# Tuning a nanobody against a Caldilinea transposase

Our target was a putative transposase from Caldilinea, or possibly just one domain of it. The site lay mainly on its beta strands, where hydrophobic side chains mixed with charged ones.

Target sequence: MAQPPAHPTARMTRMEVLHPHYASLDIHKKTVVACALTTEPNGRLRRQIRTFGTMTAELLALGDRLQTLGVRTVVMESTSEFWKPVYDLLEGRFELLVVNA

The binder was a nanobody of 120 residues.

Starting design: DVQLVESGGGLVQAGGSLGLSCAASGTISSMGIMGWYRQAPGKQREMVATSLIADLTNYADSAKGRFTISRDNAKNTVYLQMNSLKPEDTAVYYCNYFALFQRDDNNNYWGQGTQVTVSS

The predicted pose of the binder on its target:
């Protein structure tokens, strides 16, 4: 299902109130470990961790899963080159934040 | 093996400001989440603000525009600046560290809490 892209503004990222879940990606050469994070009403953090391959079909499945979980913001580190294909495939579906470690 | 120590709680009049800090001892990850939660009498603990890496922050609706979370990774410390305080902000405030990629059950750490009381 196609979604409108989420486009953060740099000035508002810190102040934006997010009830939706976000996900962090730990990206390696052959795998992406995705951790989707939610907050339960009792304040407990709940996470859902899933590992995906890095071939195109697997990365599309990653995007589909994150969308099903209601993820709006996806965070990844730029510590290698391996994040770039993931960024390209997810761009336009999520608010993407690429950060240095 | 992570310990969290909050400070800065106290009594303040409505409209006032108060700054909380929480220092973490032990090994914490830059990919971990630090945050502030609160629990008022008779209510469930609720998120106030969280900080993931690179200044990604989330705020409860009740905190937006009034509270600011910040993080000093060099000191393993997270802060909550609370402005324009209201009596309904009265609660015990807890610091939290969540080790995001650690799969076992020892991934969620809480401080002992600090009381914030806002009088009218």
């Amino acid at each position: 299902m196609a979604q409108p892209p989420a486009h953060p503004t740099a000035r508002m990222t810190r102040m934006e109130v997010l009830h939706p879940h976000y996900a962090s990606l730990d990206i390696h050469k052959k795998t992406v470990v995705a951790c989707a994070l939610t907050t339960e009403p009792n304040g407990r953090l709940r996470r859902q961790i899933r590992t995906f391959g890095t071939m195109t079909a697997e990365l599309l499945a990653l995007g589909d899963r994150l969308q099903t979980l209601g993820v709006r913001t996806v965070v990844m580190e730029s510590t290698s080159e391996f994040w770039k294909p993931v960024y390209d495939l997810l761009e336009g579906r999520f608010e993407l934040l690429v950060v240095n470690a | 093996d992570v310990q969290l120590v909050e400070s800065g709680g106290g009594l303040v009049q409505a409209g006032g400001s108060l700054g909380l800090s929480c220092a973490a001892s032990g090994t914490i990850s830059s990919m971990g989440i630090m945050g502030w939660y609160r629990q008022a009498p008779g209510k469930q603990r609720e998120m106030v603000a969280t900080s993931l890496i690179a200044d990604l922050t989330n705020y409860a609706d009740s905190a937006k525009g009034r509270f600011t979370i910040s993080r000093d990774n060099a000191k393993n410390t997270v802060y909550l600046q609370m402005n324009s305080l209201k009596p309904e902000d009265t609660a015990v405030y807890y610091c939290n560290y969540f080790a995001l990629f650690q799969r076992d059950d020892n991934n969620n750490y809480w401080g002992q809490g600090t009381q914030v009381t806002v009088s009218s």

Numbering ran sequentially along each chain, with no antibody scheme. At the outset, the nanobody's CDR1 loop reached target Glu77 and Leu37, CDR2 lay against Tyr22, Val75 and Leu97, and CDR3 covered Cys35, Arg47 and their neighbours.

Nothing here was measured: the structures were computed, and every verdict on binding came from a prediction. A script chose each mutant's changes, and we will compare each with the best design up to then, the current lead. All changes were in the nanobody.

## 1. L100F and R103H

We begin in CDR3. Leu100 rested on target Cys35 and Leu37, with a backbone hydrogen bond to Arg47, while Arg103 lay against target Ile49. With both replaced, predicted affinity decreased, and no reliable pose emerged. Phenylalanine may have been too bulky, but we cannot separate its effect from the histidine's.

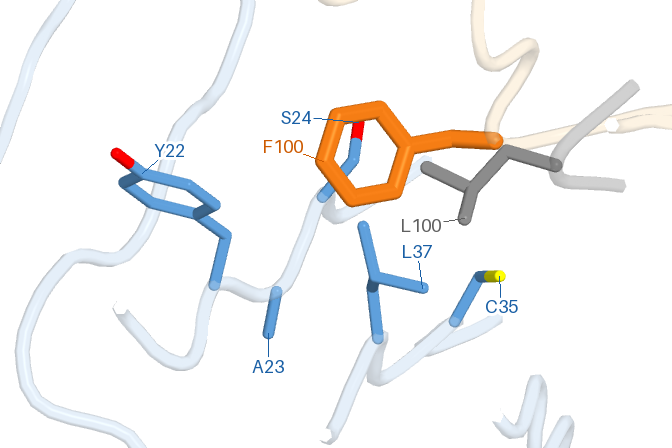
L100F near target Cys35 and Leu37, with the old side chain gray, the new one orange and target residues blue. In every panel, a dashed line is a polar contact in that particular model; a bond that most other predictions lack is treated as absent in the text.

## 2. F101D and R103Y

Phe101, also in CDR3, nestled among target Ser24, Leu25, Asp26, Val33 and Cys35; Arg103 touched Ile49. This pair brought a steep decrease in predicted affinity. The binding mode became uncertain. Trading an aromatic ring for a negative charge near target Asp26 was a plausible cause, though the tyrosine may have contributed.

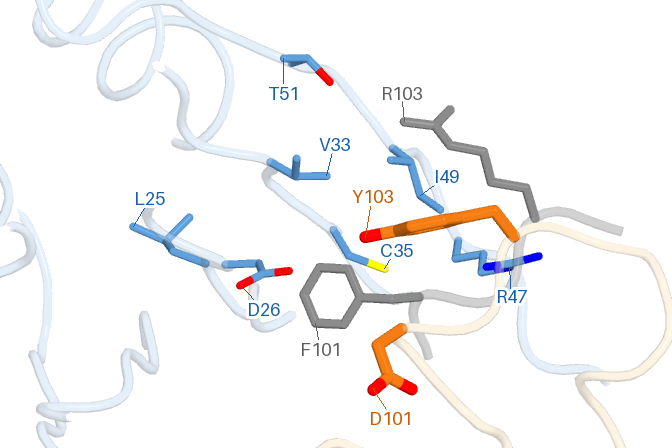
F101D and R103Y, overlaid on the earlier pose, with target Asp26, Val33, Cys35 and Ile49.

## 3. M31L

Now to CDR1, where Met31 leaned on target Glu77. Leucine increased predicted affinity, and this mutant became the current lead. Leu31 touched both Asp26 and Glu77, while the nanobody shifted and gave up contacts with target Leu37, Val75 and Thr73. The branched, less flexible side chain may simply have fitted better.

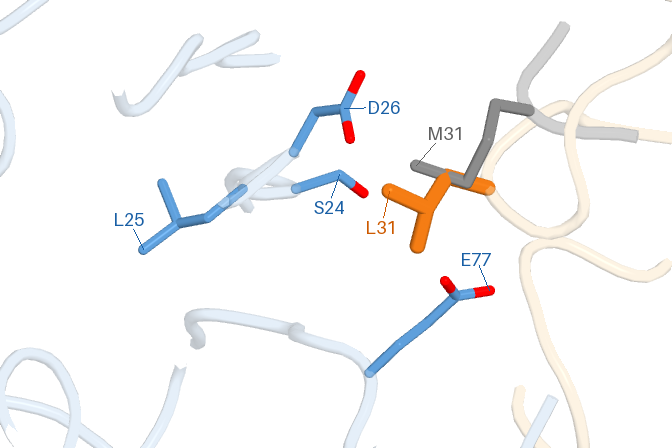
M31L beside target Asp26 and Glu77.

## 4. L52E

In CDR2, Leu52 sat against the ring of target Tyr22. Predicted affinity went down with glutamate. Glu52 hydrogen-bonded to that tyrosine, and the pose moved, adding contacts with target Arg47 but losing others at Asp26 and Ile49. The new bond apparently did not repay the lost hydrophobic packing.

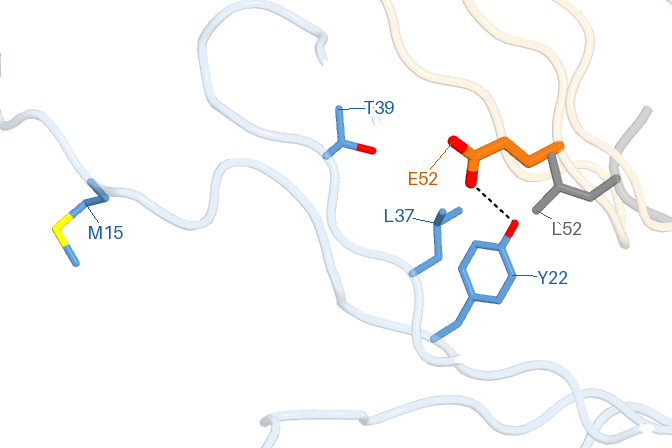
L52E with target Tyr22 and Leu37.

## 5. S30G and Y59K

Ser30 in CDR1 hydrogen-bonded to target Glu77, and Tyr59 in CDR2 just grazed target Glu16. Changing both left predicted affinity essentially unchanged, so the lead stayed. In a shifted pose, Gly30 only brushed Glu77 and Lys59 found no lasting partner. Neither original contact seemed essential, unless opposing effects cancelled.

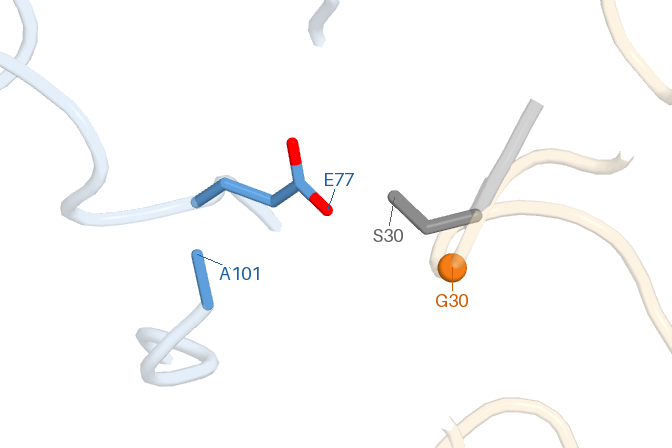
S30G near target Glu77 and Ala101.

## 6. L100E and F101A

Back in CDR3, Leu100 touched target Cys35, Leu37 and Arg47, and Phe101 filled the adjoining patch around Val33. Predicted affinity decreased sharply, and the mutant could not be placed with confidence. Removing neighbouring hydrophobic side chains together probably stripped the loop of its grip, though their individual shares were unknown.

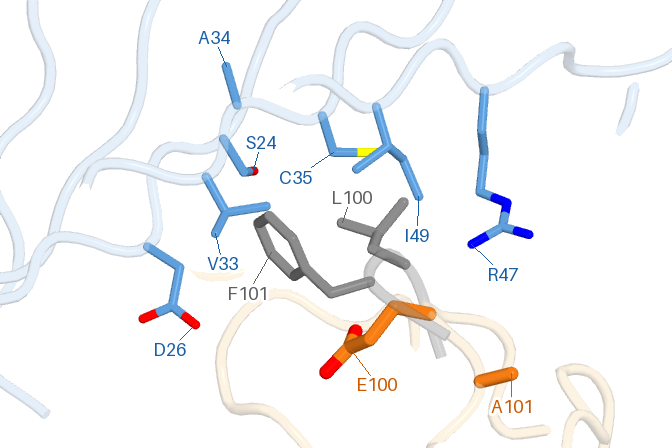
L100E and F101A, overlaid on the earlier pose, with target Val33, Cys35 and Arg47.

## 7. L31N

The lead's Leu31 lay against target Asp26 and Glu77. Asparagine lowered predicted affinity. The nanobody shifted, and Asn31 merely skimmed Ser24, Leu25 and Glu77. Asparagine resembles leucine in shape but is polar, which suggested that nonpolar packing mattered here despite the acidic neighbours.

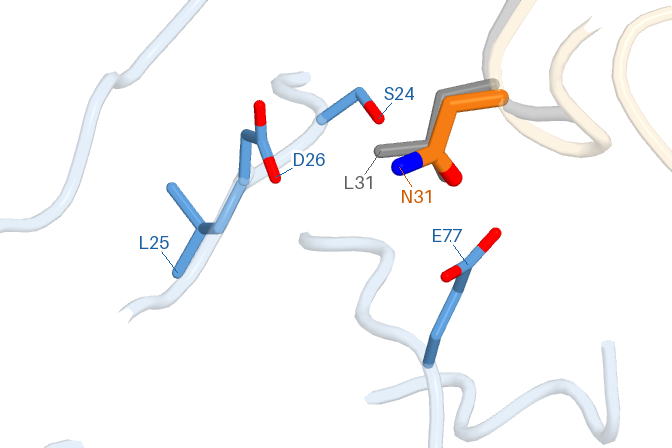
L31N among target Ser24, Leu25, Asp26 and Glu77.

## 8. L56G

Next came Leu56 in CDR2, which contacted target His19 and Leu97. The switch to glycine produced a large decrease in predicted affinity. No dependable pose remained. Glycine removes the side chain and loosens the backbone, and either could have unsettled this loop.

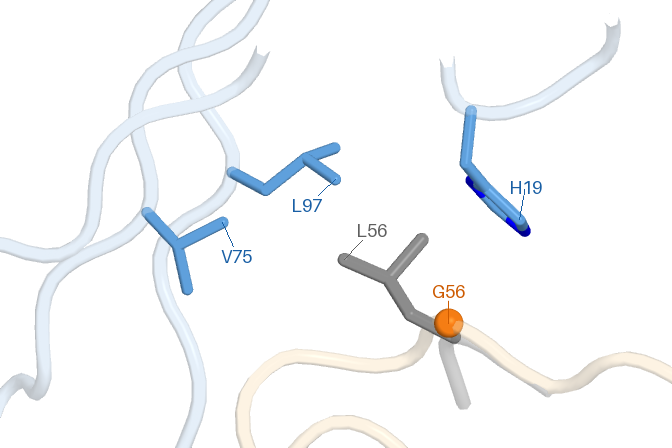
L56G, overlaid on the earlier pose, near target His19, Val75 and Leu97.

## 9. L56H

The same Leu56, against target His19 and Leu97, now became histidine. Predicted affinity decreased. The nanobody adopted a different pose, with His56 lying on Tyr22 and Leu97 and hydrogen-bonding to Glu95. Its ring evidently offered some packing, but probably suited this hydrophobic surface less well than leucine.

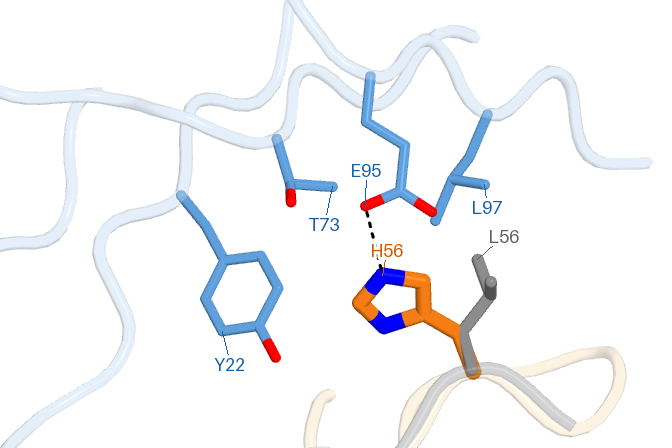
L56H with target Tyr22, Glu95 and Leu97, the old binder overlaid on the new pose.

## 10. D55E

One step along CDR2, Asp55 had no consistent contact with the target. Lengthening it to glutamate increased predicted affinity, and the change was carried forward. Glu55 kept the charge and only just reached target Leu97, so the contacts did not really explain the gain.

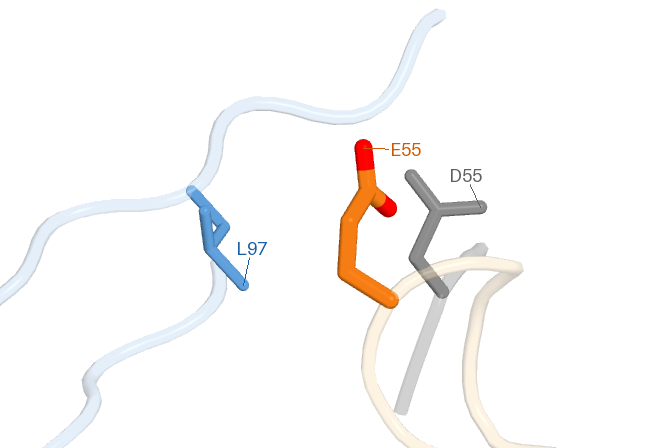
D55E near target Leu97, the old binder overlaid on the new pose.

## 11. N107G

Late in CDR3, Asn107 made glancing contact with target Arg47. With glycine there, predicted affinity fell. Yet in the shifted pose, Gly107 and Asp104 formed backbone hydrogen bonds with Arg47, and Ile33 and Phe98 reached target Leu37. Those gains could not account for the decrease; extra loop flexibility may have outweighed them.

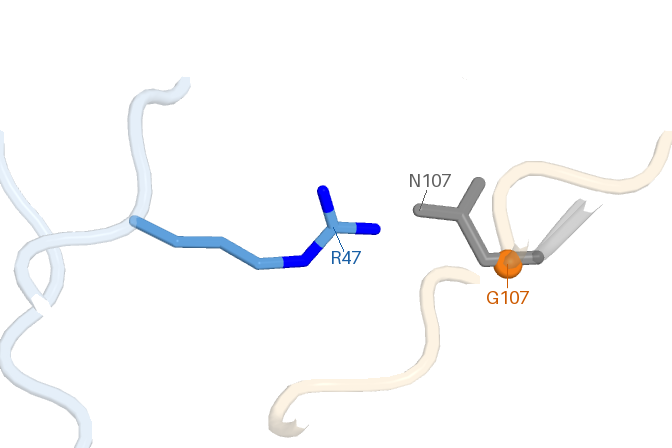
N107G beside target Arg47.

## 12. L56Q

In the current lead, Leu56 rested on target Tyr22 and Leu97. Glutamine decreased predicted affinity drastically, leaving no trustworthy pose. Taken with glycine and histidine, this suggested that the position needed hydrophobic bulk, which a flexible amide could not supply.

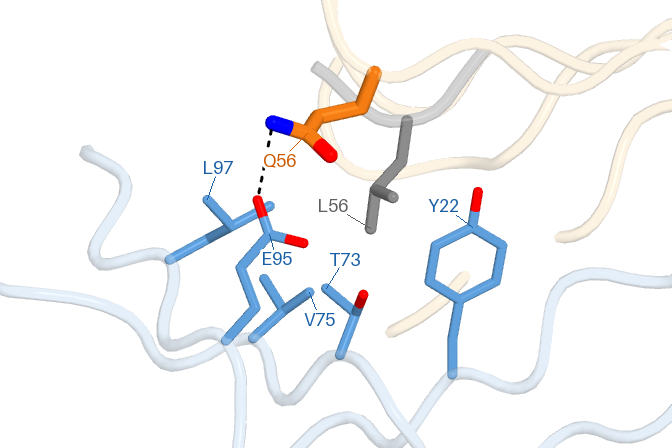
L56Q with target Tyr22, Val75 and Leu97.

## 13. L31N

This change returned, now in the lead carrying Glu55, where Leu31 leaned on target Glu77. Once more, predicted affinity decreased. Asn31 only brushed Ser24 and Glu77, although the shifted pose brought framework Met47 onto target Val17. The preference for a nonpolar side chain seemed to hold in both backgrounds.

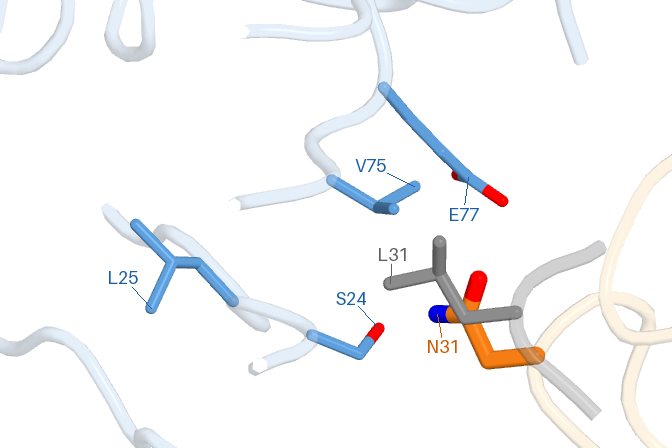
L31N near target Ser24, Val75 and Glu77.

## 14. E55Y and F101K

Glu55 grazed target Leu97, while Phe101 occupied its patch between target Ser24 and Cys35. The result was a large decrease in predicted affinity. Neither new residue held a steady contact. As the pose moved, Ile53 left target Leu97, and Leu100 and Gln102 lost their backbone hydrogen bonds to Arg47. Losing the phenylalanine was the likelier cause, although it was not isolated.

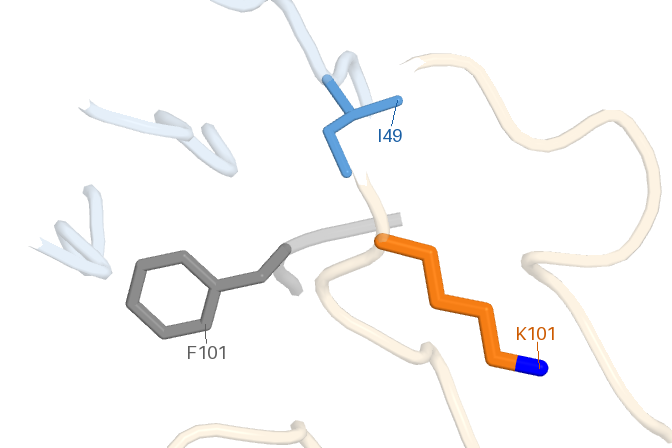
F101K with target Ile49, the old binder overlaid on the new pose.

## 15. L100P

Leu100 lay across target Cys35, Leu37 and Arg47, its backbone hydrogen-bonded to that arginine. Proline increased predicted affinity greatly, giving us a new lead. Pro100 kept the Cys35 contact and the hydrogen bond. The nanobody shifted, bringing Ile33 onto target Leu37 and Leu45, and Met47 onto Gly43. A compact, rigid ring may have braced CDR3 and let the surfaces settle closer.

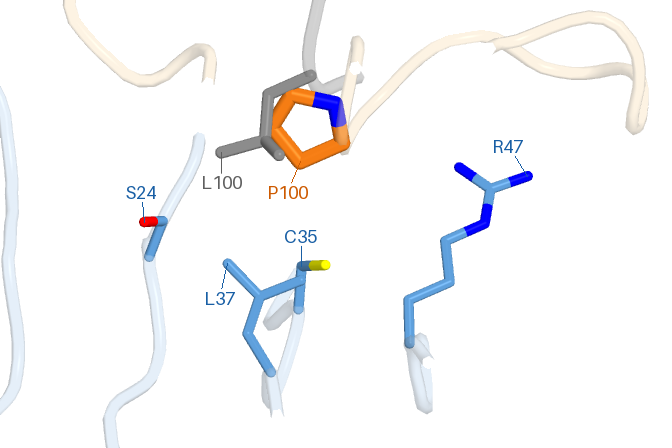
L100P with target Cys35, Leu37 and Arg47.

## 16. F98V

Nearby, Phe98 spanned target Leu37, Leu45 and Arg47. Shrinking it to valine sent predicted affinity far down. Val98 reached only Arg47, and the pose shifted. Ala99 and Asn107 gained contacts with that arginine, but Ile33 left target Leu45 and Met47 left Gly43. Valine was probably too small to cover the hydrophobic patch.

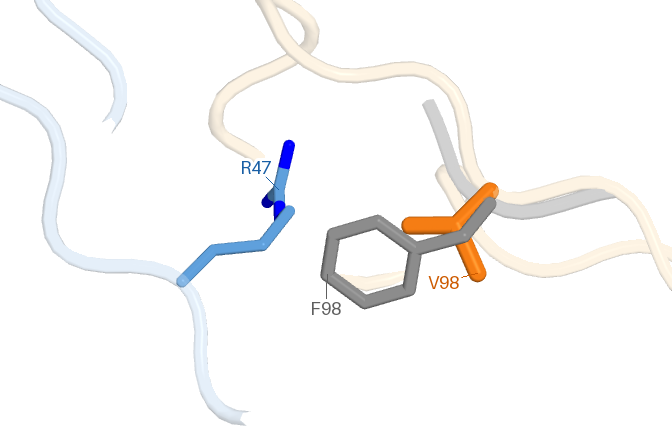
F98V beside target Arg47, the old binder overlaid on the new pose.

## 17. N107S

Asn107 still sat at the fringe of target Arg47. Serine made no appreciable difference to predicted affinity, and was not kept. It touched Arg47 just as lightly, while Asp104 gained a salt bridge there and Leu31 lost contact with target Ser24. A small polar residue seemed adequate where glycine had fallen short.

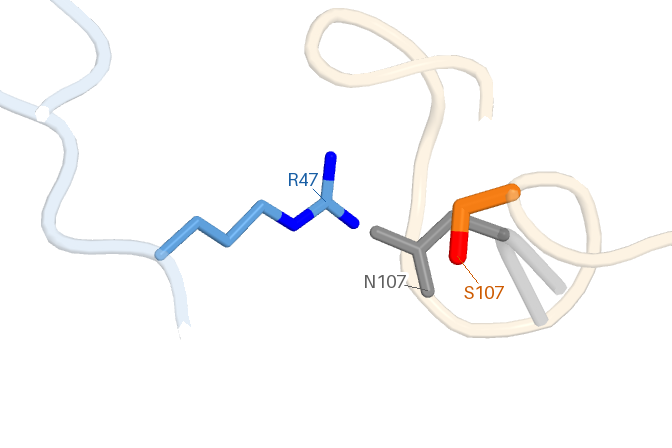
N107S beside target Arg47.

## 18. S30R and L56I

Ser30 hydrogen-bonded to target Glu77, and Leu56 touched target Tyr22, Thr73 and Leu97. Together these changes increased predicted affinity, and both were kept. Arg30 lay along Glu77 and Ala101, Ile56 retained Tyr22 and Leu97, and a shift brought Leu31 onto target Met76. Arginine offered reach and a complementary charge, and isoleucine preserved hydrophobic bulk, but neither could be credited alone.

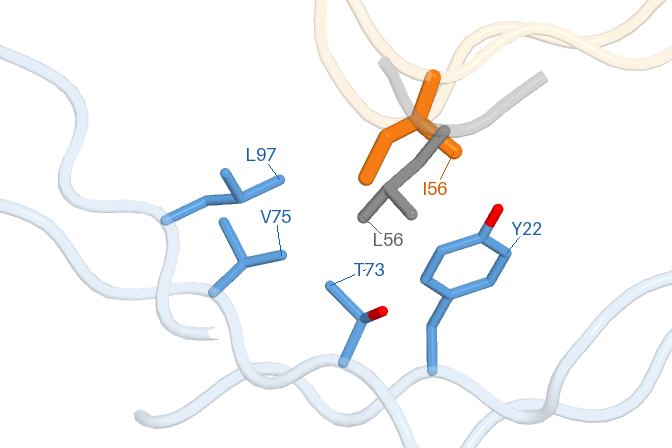
L56I with target Tyr22, Thr73, Val75 and Leu97.

## What this target wants

That last mutant was the best overall, carrying S30R, M31L, D55E, L56I and L100P. Its predicted affinity was far above the starting design's, and its interface was modelled with confidence.

Final design: DVQLVESGGGLVQAGGSLGLSCAASGTISRLGIMGWYRQAPGKQREMVATSLIAEITNYADSAKGRFTISRDNAKNTVYLQMNSLKPEDTAVYYCNYFAPFQRDDNNNYWGQGTQVTVSS

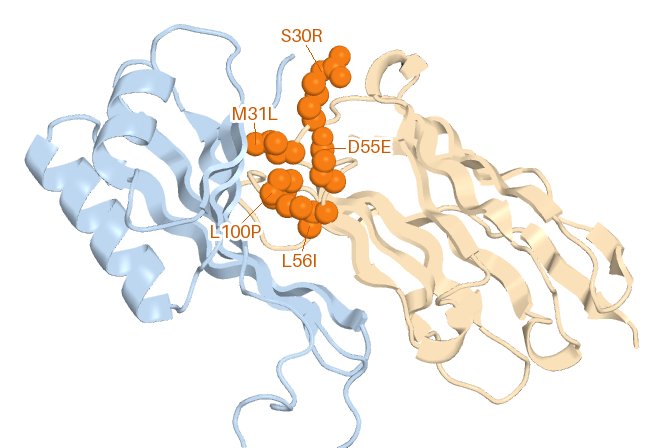
The final complex, with the target pale blue, the binder pale orange and the changed side chains as orange spheres.

The predictions favored hydrophobic cover across the target's strands. In CDR3, that meant a large ring at 98, over target Leu37, Leu45 and Arg47, and compact proline at 100, against Cys35. Phe101 also looked central: every mutant lacking it fared much worse, though each carried a second change. Around these residues, Pro100, Gln102 and Asp104 made backbone hydrogen bonds with target Arg47, and Asp105 formed a salt bridge to it.

In CDR2, the predictions favored aliphatic side chains: leucine at 52 and leucine or isoleucine at 56, against target Tyr22 and its surroundings, with the untested Ile53 covering Val75, Leu97 and Val99. Glutamate was preferred to aspartate at 55, for unclear reasons. In CDR1, leucine suited position 31, and arginine at 30 was compatible with target Glu77.

The changes to avoid were polar replacements at 31, 52 and 56, glycine at 56 or 107, and a small side chain at 98. In these predictions, a new hydrogen bond did not make up for lost hydrophobic packing.